# Fitting a helical minibinder to a Bacteroidales TonB-dependent receptor

The target was a TonB-dependent outer membrane receptor from Bacteroidales, possibly just one domain of it, and the binder was a 70-residue helical protein. Nothing here was measured experimentally: all structures and binding effects were computed.

Target sequence: MKGIINMLHAGGYSCVIKKRDELRTFTQRGVSDLYDLYQTDPVFMKGAAIADKIIGKGAAALMVLGGIEKVYADIISTPALALLCDAGIETSFAQEVPHIINRDKTGWCPLETACSQLKYATEMYLVIQDFIINMRSKDKKP

Starting binder: MSVDEFIDELEKRLENITPKDIESFFKDLDEWPARYVKVFGKNGDDEEFERLHRKFMALLSRFREIRKAQ

In silico complex, binder last:
Amino acid sequence: MKGIINMLHAGGYSCVIKKRDELRTFTQRGVSDLYDLYQTDPVFMKGAAIADKIIGKGAAALMVLGGIEKVYADIISTPALALLCDAGIETSFAQEVPHIINRDKTGWCPLETACSQLKYATEMYLVIQDFIINMRSKDKKP
Amino acid sequence: MSVDEFIDELEKRLENITPKDIESFFKDLDEWPARYVKVFGKNGDDEEFERLHRKFMALLSRFREIRKAQ
Repeated sequence: MKGIINMLHAGGYSCVIKKRDELRTFTQRGVSDLYDLYQTDPVFMKGAAIADKIIGKGAAALMVLGGIEKVYADIISTPALALLCDAGIETSFAQEVPHIINRDKTGWCPLETACSQLKYATEMYLVIQDFIINMRSKDKKP
Repeated sequence: MSVDEFIDELEKRLENITPKDIESFFKDLDEWPARYVKVFGKNGDDEEFERLHRKFMALLSRFREIRKAQ
């Protein structure tokens, strides 16, 4: 864990994932990279360790579904922490917050809002999938 | 019950699913990854895990389409 936490901070990454000798780094915010990884490389994800700057409820749901073993967050929301702990995932963090706030600080992160009343990780996965599909569809229709 | 058999039973149940069944179906779906992904990672082979993951993803994709039609 210390190694990927140091890499997260020194490298300016949003997320660093390690399984055995294999390492992956990400720079974009949101859940898109984690969603794509769950879709395309579930073997890598299963049993991996994650260091992430900001973990909301939706990201935590993907980590549970992916079989992540260890998680560090700079910032984690209370609902996200509950999901990880209930799944038996070893979790550490620098700061816990009630909810993930959007970049403009005008309200909750949209995904945090969309997942707020959901109980099940698979339900959150389907909400995340719709969110990403709609976002990617709109980007292709200028 | 084998992992394949459990997914197959969920697929059969999906064929007749109604709005009243949706929450219980999500509850059952959520038990699958928690109970089998964790166990499979210790003693299963990677190819079999990928096959089962694809089967589960197909189930979720089908469930998504059914929900959109309702």

The starting design rested on the target through its second and third helices. On helix 2, F26 and D30 met the target stretch from Y120 to E123, while E23 formed a salt bridge with target K119. On helix 3, F49, H53 and M57 covered the patch around target Y38, P42 and V43. Farther along, L60 and F63 lay against target Y125 and L126, and R64 paired with target D130.

Each trial made one swap in the incumbent, the best design so far, and only a swap predicted to improve on it was carried forward.

## 1. E50A

The E50A variant showed essentially unchanged predicted binding. Glutamate and alanine at this helix 3 position both only grazed target V43, suggesting that the long acidic side chain contributed little. Binder E23 lost its salt bridge to target K119 at no evident cost. The starting design remained the incumbent.

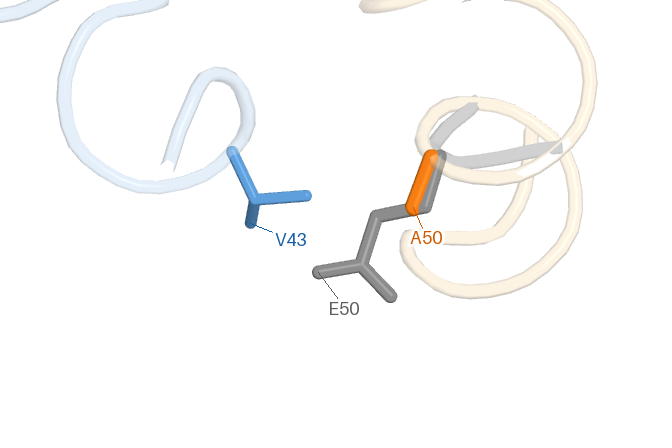
E50A beside target V43, with the old side chain gray, the new one orange and the target blue. Only one of the repeated predictions is pictured each time, with dashes for its possible hydrogen bonds; only those that persist from model to model count as bonds in the text.

## 2. G41W

G41W was likely detrimental to binding, relative to the incumbent. Despite its bulk, tryptophan on helix 2 merely brushed target K46, as glycine had. Binder M57 gained contact with target Y125, while D30 lost its packing against target A121. The large ring may have been awkward to accommodate while offering little in return.

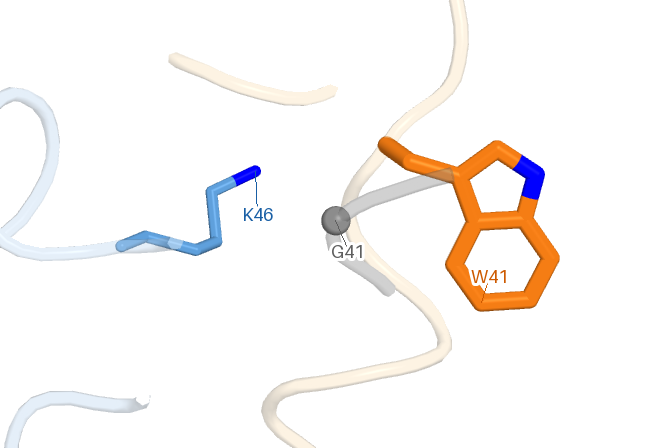
G41W with target K46.

## 3. M57Y

M57Y was expected to lower affinity. Methionine on helix 3 had rested against target Y38. Tyrosine gave this up, lying against target Q39 and Y125 and hydrogen-bonding to Q39 and Q129. Exposed hydrogen bonds compete with water, and these may not have repaid the lost nonpolar contact.

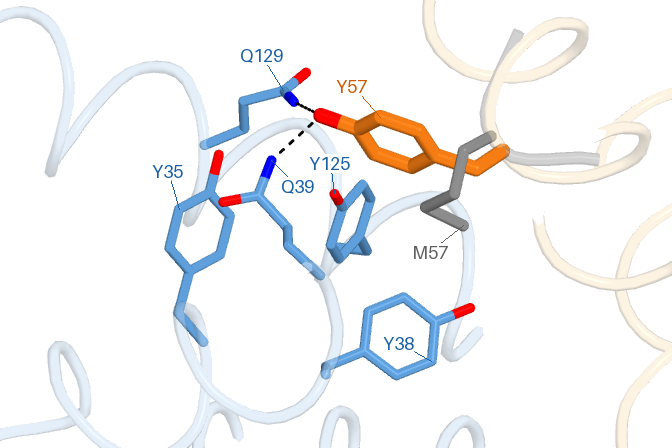
M57Y among target Y35, Y38, Q39, Y125 and Q129.

## 4. H53D

The H53D variant showed about the same modelled binding as the incumbent. Histidine on helix 3 had hydrogen-bonded to the backbone of target Y38 and nestled against Y38 and P42. Aspartate touched the same residues and also hydrogen-bonded to Y38, so either polar side chain apparently served. H53 stayed.

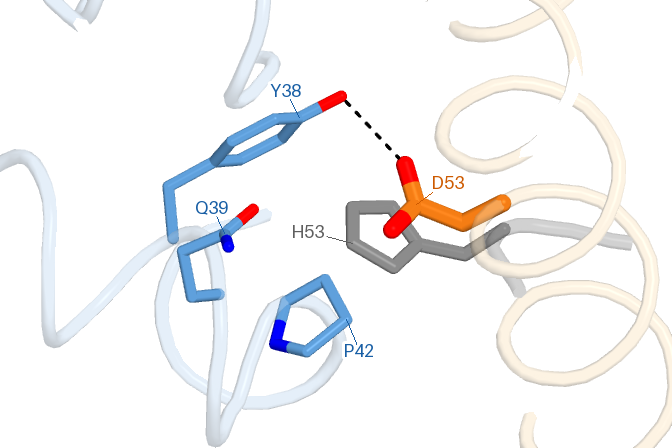
H53D near target Y38, Q39 and P42.

## 5. G41A

G41A was likely beneficial for binding, and it became the incumbent. Alanine settled against target K46, making the close contact that neither glycine nor tryptophan had made. A methyl group probably suited the available space, and alanine also favors helices more than glycine does. Binder M57 gained contact with target Y125, but it had done so with G41W too, so that alone could not explain the result.

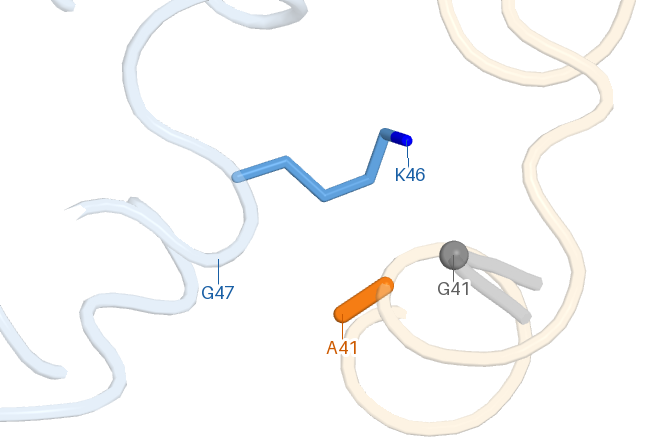
G41A beside target K46 and G47.

## 6. V37H

V37H was expected to weaken binding. Valine on helix 2 had lightly touched target K46, L65, G66 and G67. Histidine pressed closer and hydrogen-bonded to the backbone of L65 and G67. However, binder P33 lost target V64 and L65, and E23 no longer lay against target Y120. The larger ring seemed to gain local contacts by disturbing the seating of its helix.

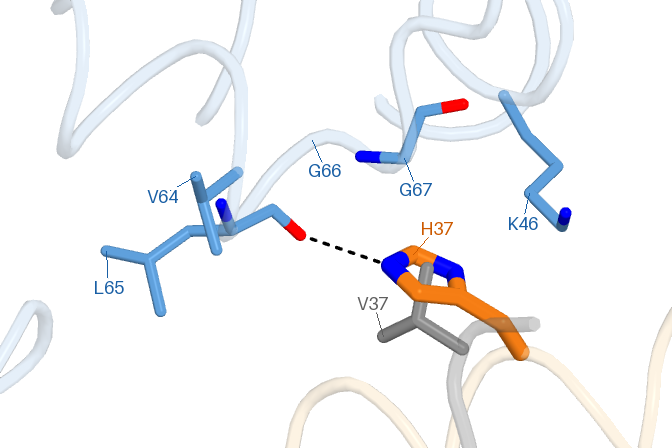
V37H with target K46, V64, L65, G66 and G67.

## 7. M57L

The M57L variant showed little change in predicted binding. Leucine on helix 3 kept methionine's contact with target Y38 and traded Y125 for Q39. Read alongside M57Y, this suggested that the position was best served by an aliphatic side chain that stayed against Y38. M57 was retained.

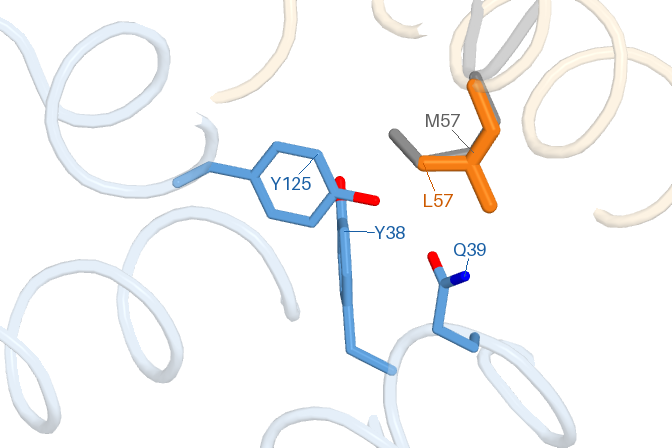
M57L near target Y38, Q39 and Y125.

## 8. L60H

L60H was likely highly detrimental to binding. Leucine on helix 3 had leaned on target Y125. Histidine touched target T122, Y125 and L126 and hydrogen-bonded to the T122 backbone, but binder M57, a turn away, lost both target Y38 and Y125. Burying a polar ring probably carried a desolvation cost and upset the neighboring hydrophobic packing.

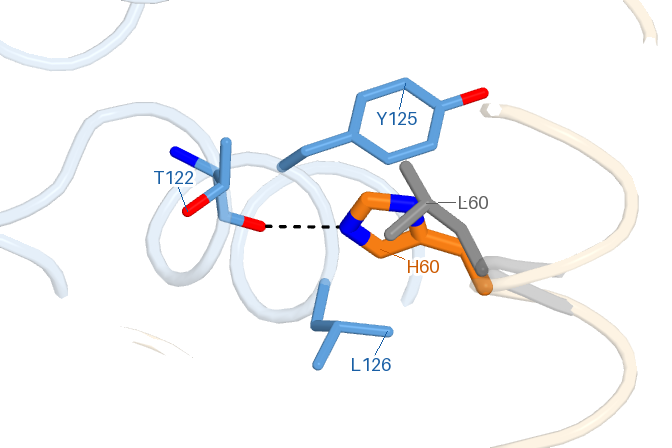
L60H against target T122, Y125 and L126.

## 9. F49H

F49H was expected to reduce affinity. Phenylalanine on helix 3 had spanned target P42, V43 and K46, whereas the smaller, more polar histidine let go of P42. Binder F26, P33 and K38 also lost contacts. A six-membered ring apparently covered this largely nonpolar patch better.

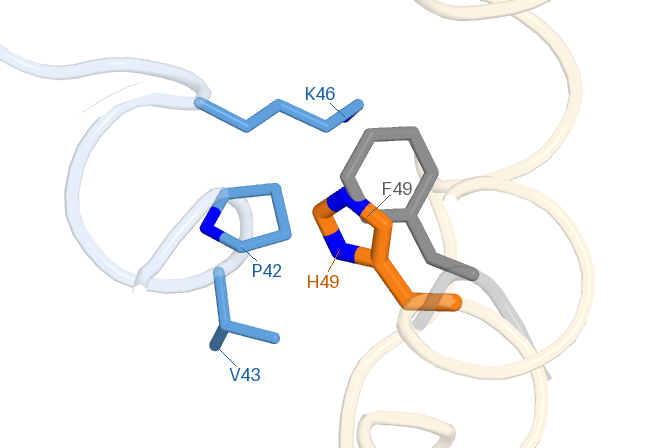
F49H with target P42, V43 and K46.

## 10. K38E

The K38E variant showed greatly reduced predicted binding. In the incumbent, binder K38 on helix 2 hydrogen-bonded to the backbone of target A87. Glutamate made no lasting contact, and binder P33 slipped off target V64. Lysine can donate a hydrogen bond to a backbone carbonyl, whereas a carboxylate cannot and may be repelled, which plausibly accounted for the loss.

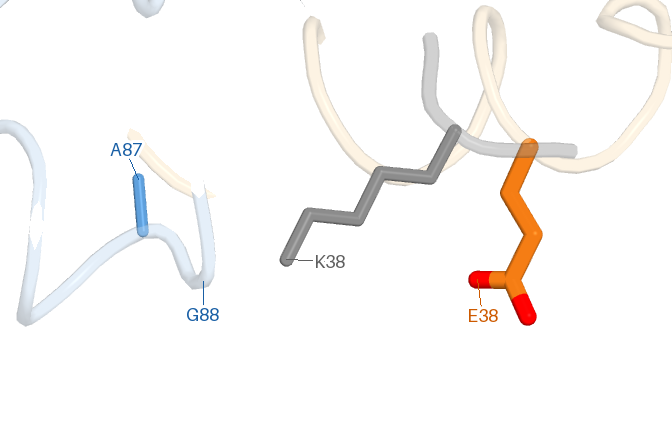
K38E near target A87 and G88.

## 11. D30I

D30I was likely very damaging to binding. Aspartate on helix 2 had hydrogen-bonded to the backbone of target A121 and T122 and to the T122 side chain, an arrangement well suited to capping the start of a target helix. Isoleucine touched target Y120 and E123 but could make none of those bonds, and binder E23 and F26 lost their hold on Y120. New contacts from binder V37, G44 and E50 evidently did not compensate.

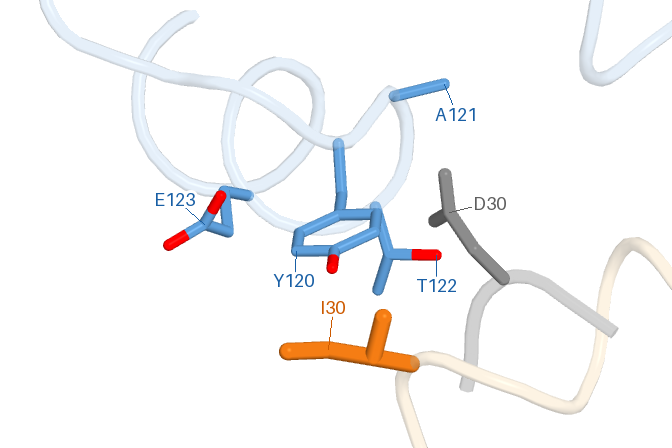
D30I beside target Y120, A121, T122 and E123.

## 12. F49Y

F49Y was expected to raise affinity, and it joined G41A in the incumbent. Tyrosine on helix 3 covered target P42, V43 and K46 just as phenylalanine had, preserving the P42 contact that histidine had lost. No hydrogen bond appeared for the added hydroxyl, so the contacts left the gain unexplained.

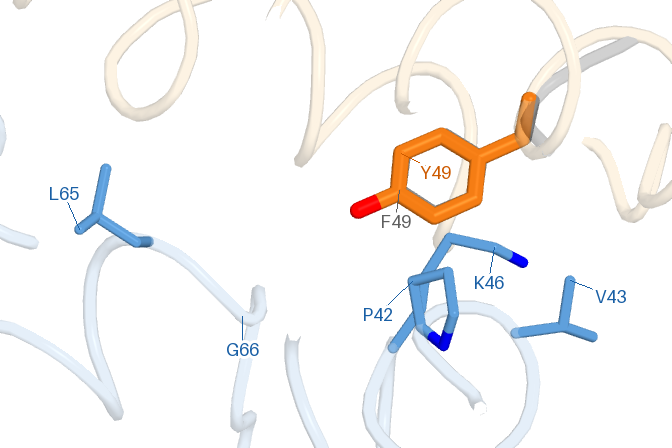
F49Y among target P42, V43, K46, L65 and G66.

## 13. V37H

The V37H variant, now in the Y49 background, showed sharply reduced modelled binding. Histidine again replaced valine's light touch with closer contact, meeting target K46 and G67 and hydrogen-bonding to the L65 backbone. Along the same helix, binder E23, F26 and D30 lost packing against target Y120, T122 and A121, respectively. In both backgrounds, extra bulk here appeared to unsettle helix 2.

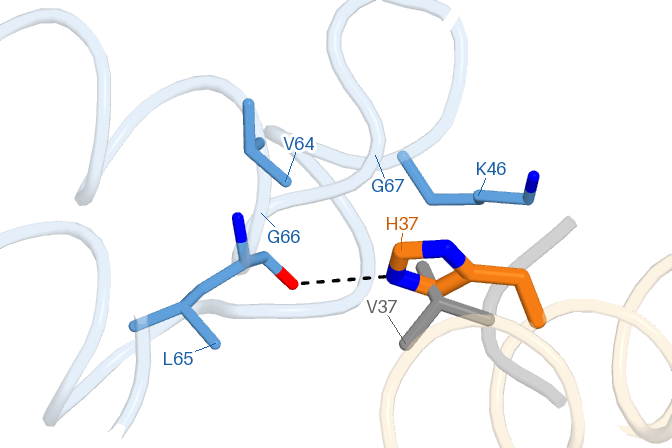
V37H with target K46, V64, L65, G66 and G67.

## 14. V3L

V3L was likely strongly detrimental to binding. Neither valine nor leucine at this helix 1 position had any persistent contact with the target, yet binder K38 lost its hydrogen bond to target A87. A shift in the binder's own packing was possible, but the contacts did not show how so large an effect arose.

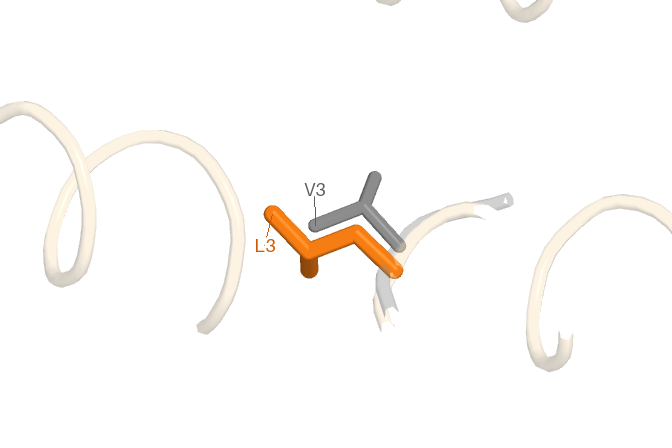
V3L, with no target residue close enough to be drawn.

## 15. E23S

E23S was expected to leave affinity roughly intact. Glutamate on helix 2 had paired with target K119 and lain against Y120, while serine only skimmed Y120. As the first trial had hinted, this salt bridge seemed dispensable, perhaps because water screened the charges. E23 stayed.

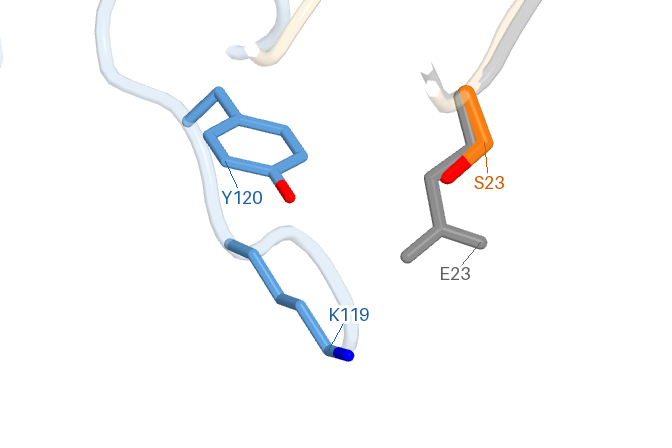
E23S near target K119 and Y120.

## 16. D30V

The D30V variant showed much weaker predicted binding. Valine touched target Y120, T122 and E123 but, like isoleucine, forfeited aspartate's hydrogen bonds. Binder E23 and F26 again lost Y120, and the salt bridge to target K119 disappeared. Nonpolar contact apparently could not replace the polar anchor on helix 2.

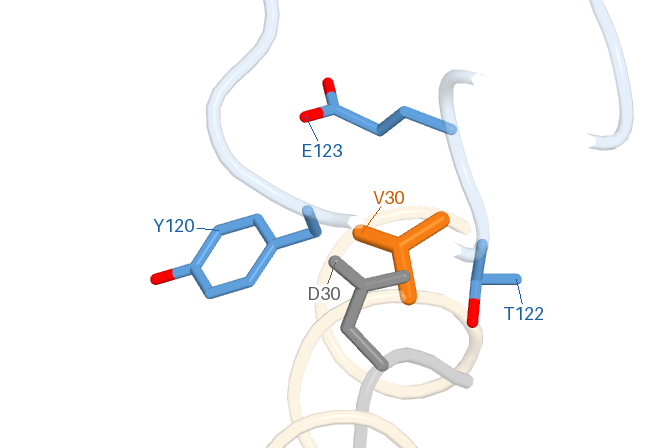
D30V with target Y120, T122 and E123, the old binder laid onto the new pose.

## 17. K55R

K55R was likely neutral for binding. Neither lysine nor arginine at this helix 3 position engaged the target consistently, and the swap conserved the positive charge. The incumbent stood.

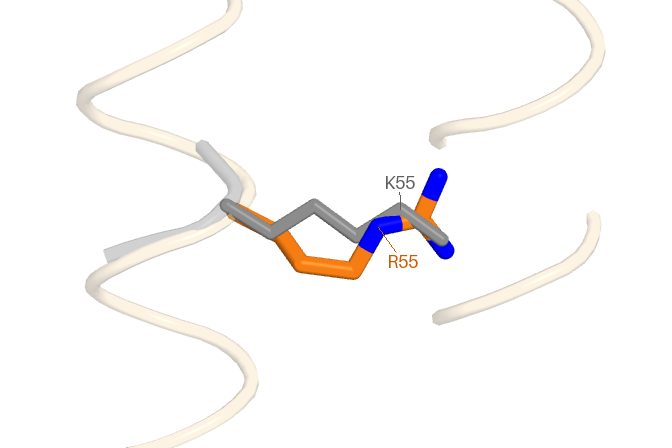
K55R, with no target residue close enough to be drawn.

## The resulting design and the target's preferences

The best design carried G41A and F49Y. It was predicted to bind far better than the starting design, and its interface was modelled with confidence.

Final binder: MSVDEFIDELEKRLENITPKDIESFFKDLDEWPARYVKVFAKNGDDEEYERLHRKFMALLSRFREIRKAQ

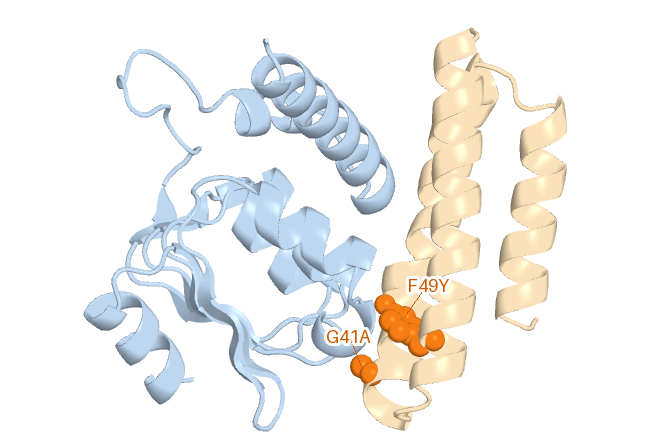
The whole final complex, with the target pale blue, the binder pale orange and the side chains that differ from the start as orange spheres.

On binder helix 2, the predictions favored aspartate at position 30 to grip target A121 and T122, lysine at 38 to reach the target A87 backbone, and a small alanine at 41 against target K46. On helix 3, they favored tyrosine at 49 over target P42, V43 and K46, methionine or leucine at 57 against target Y38, and nonpolar leucine at 60 against target Y125. Binder F26, F56, F63 and R64 also lined the interface but were not tested. Positions 23, 50, 53 and 55 tolerated the swaps tried.

The predictions argued against branched nonpolar residues at binder position 30, an acid at 38, bulky rings at 37, 41 or 57, histidine at 49 or 60, and leucine at the remote position 3. Overall, they favored keeping the existing polar anchors and snug nonpolar packing over adding hydrogen bonds that cost established contacts.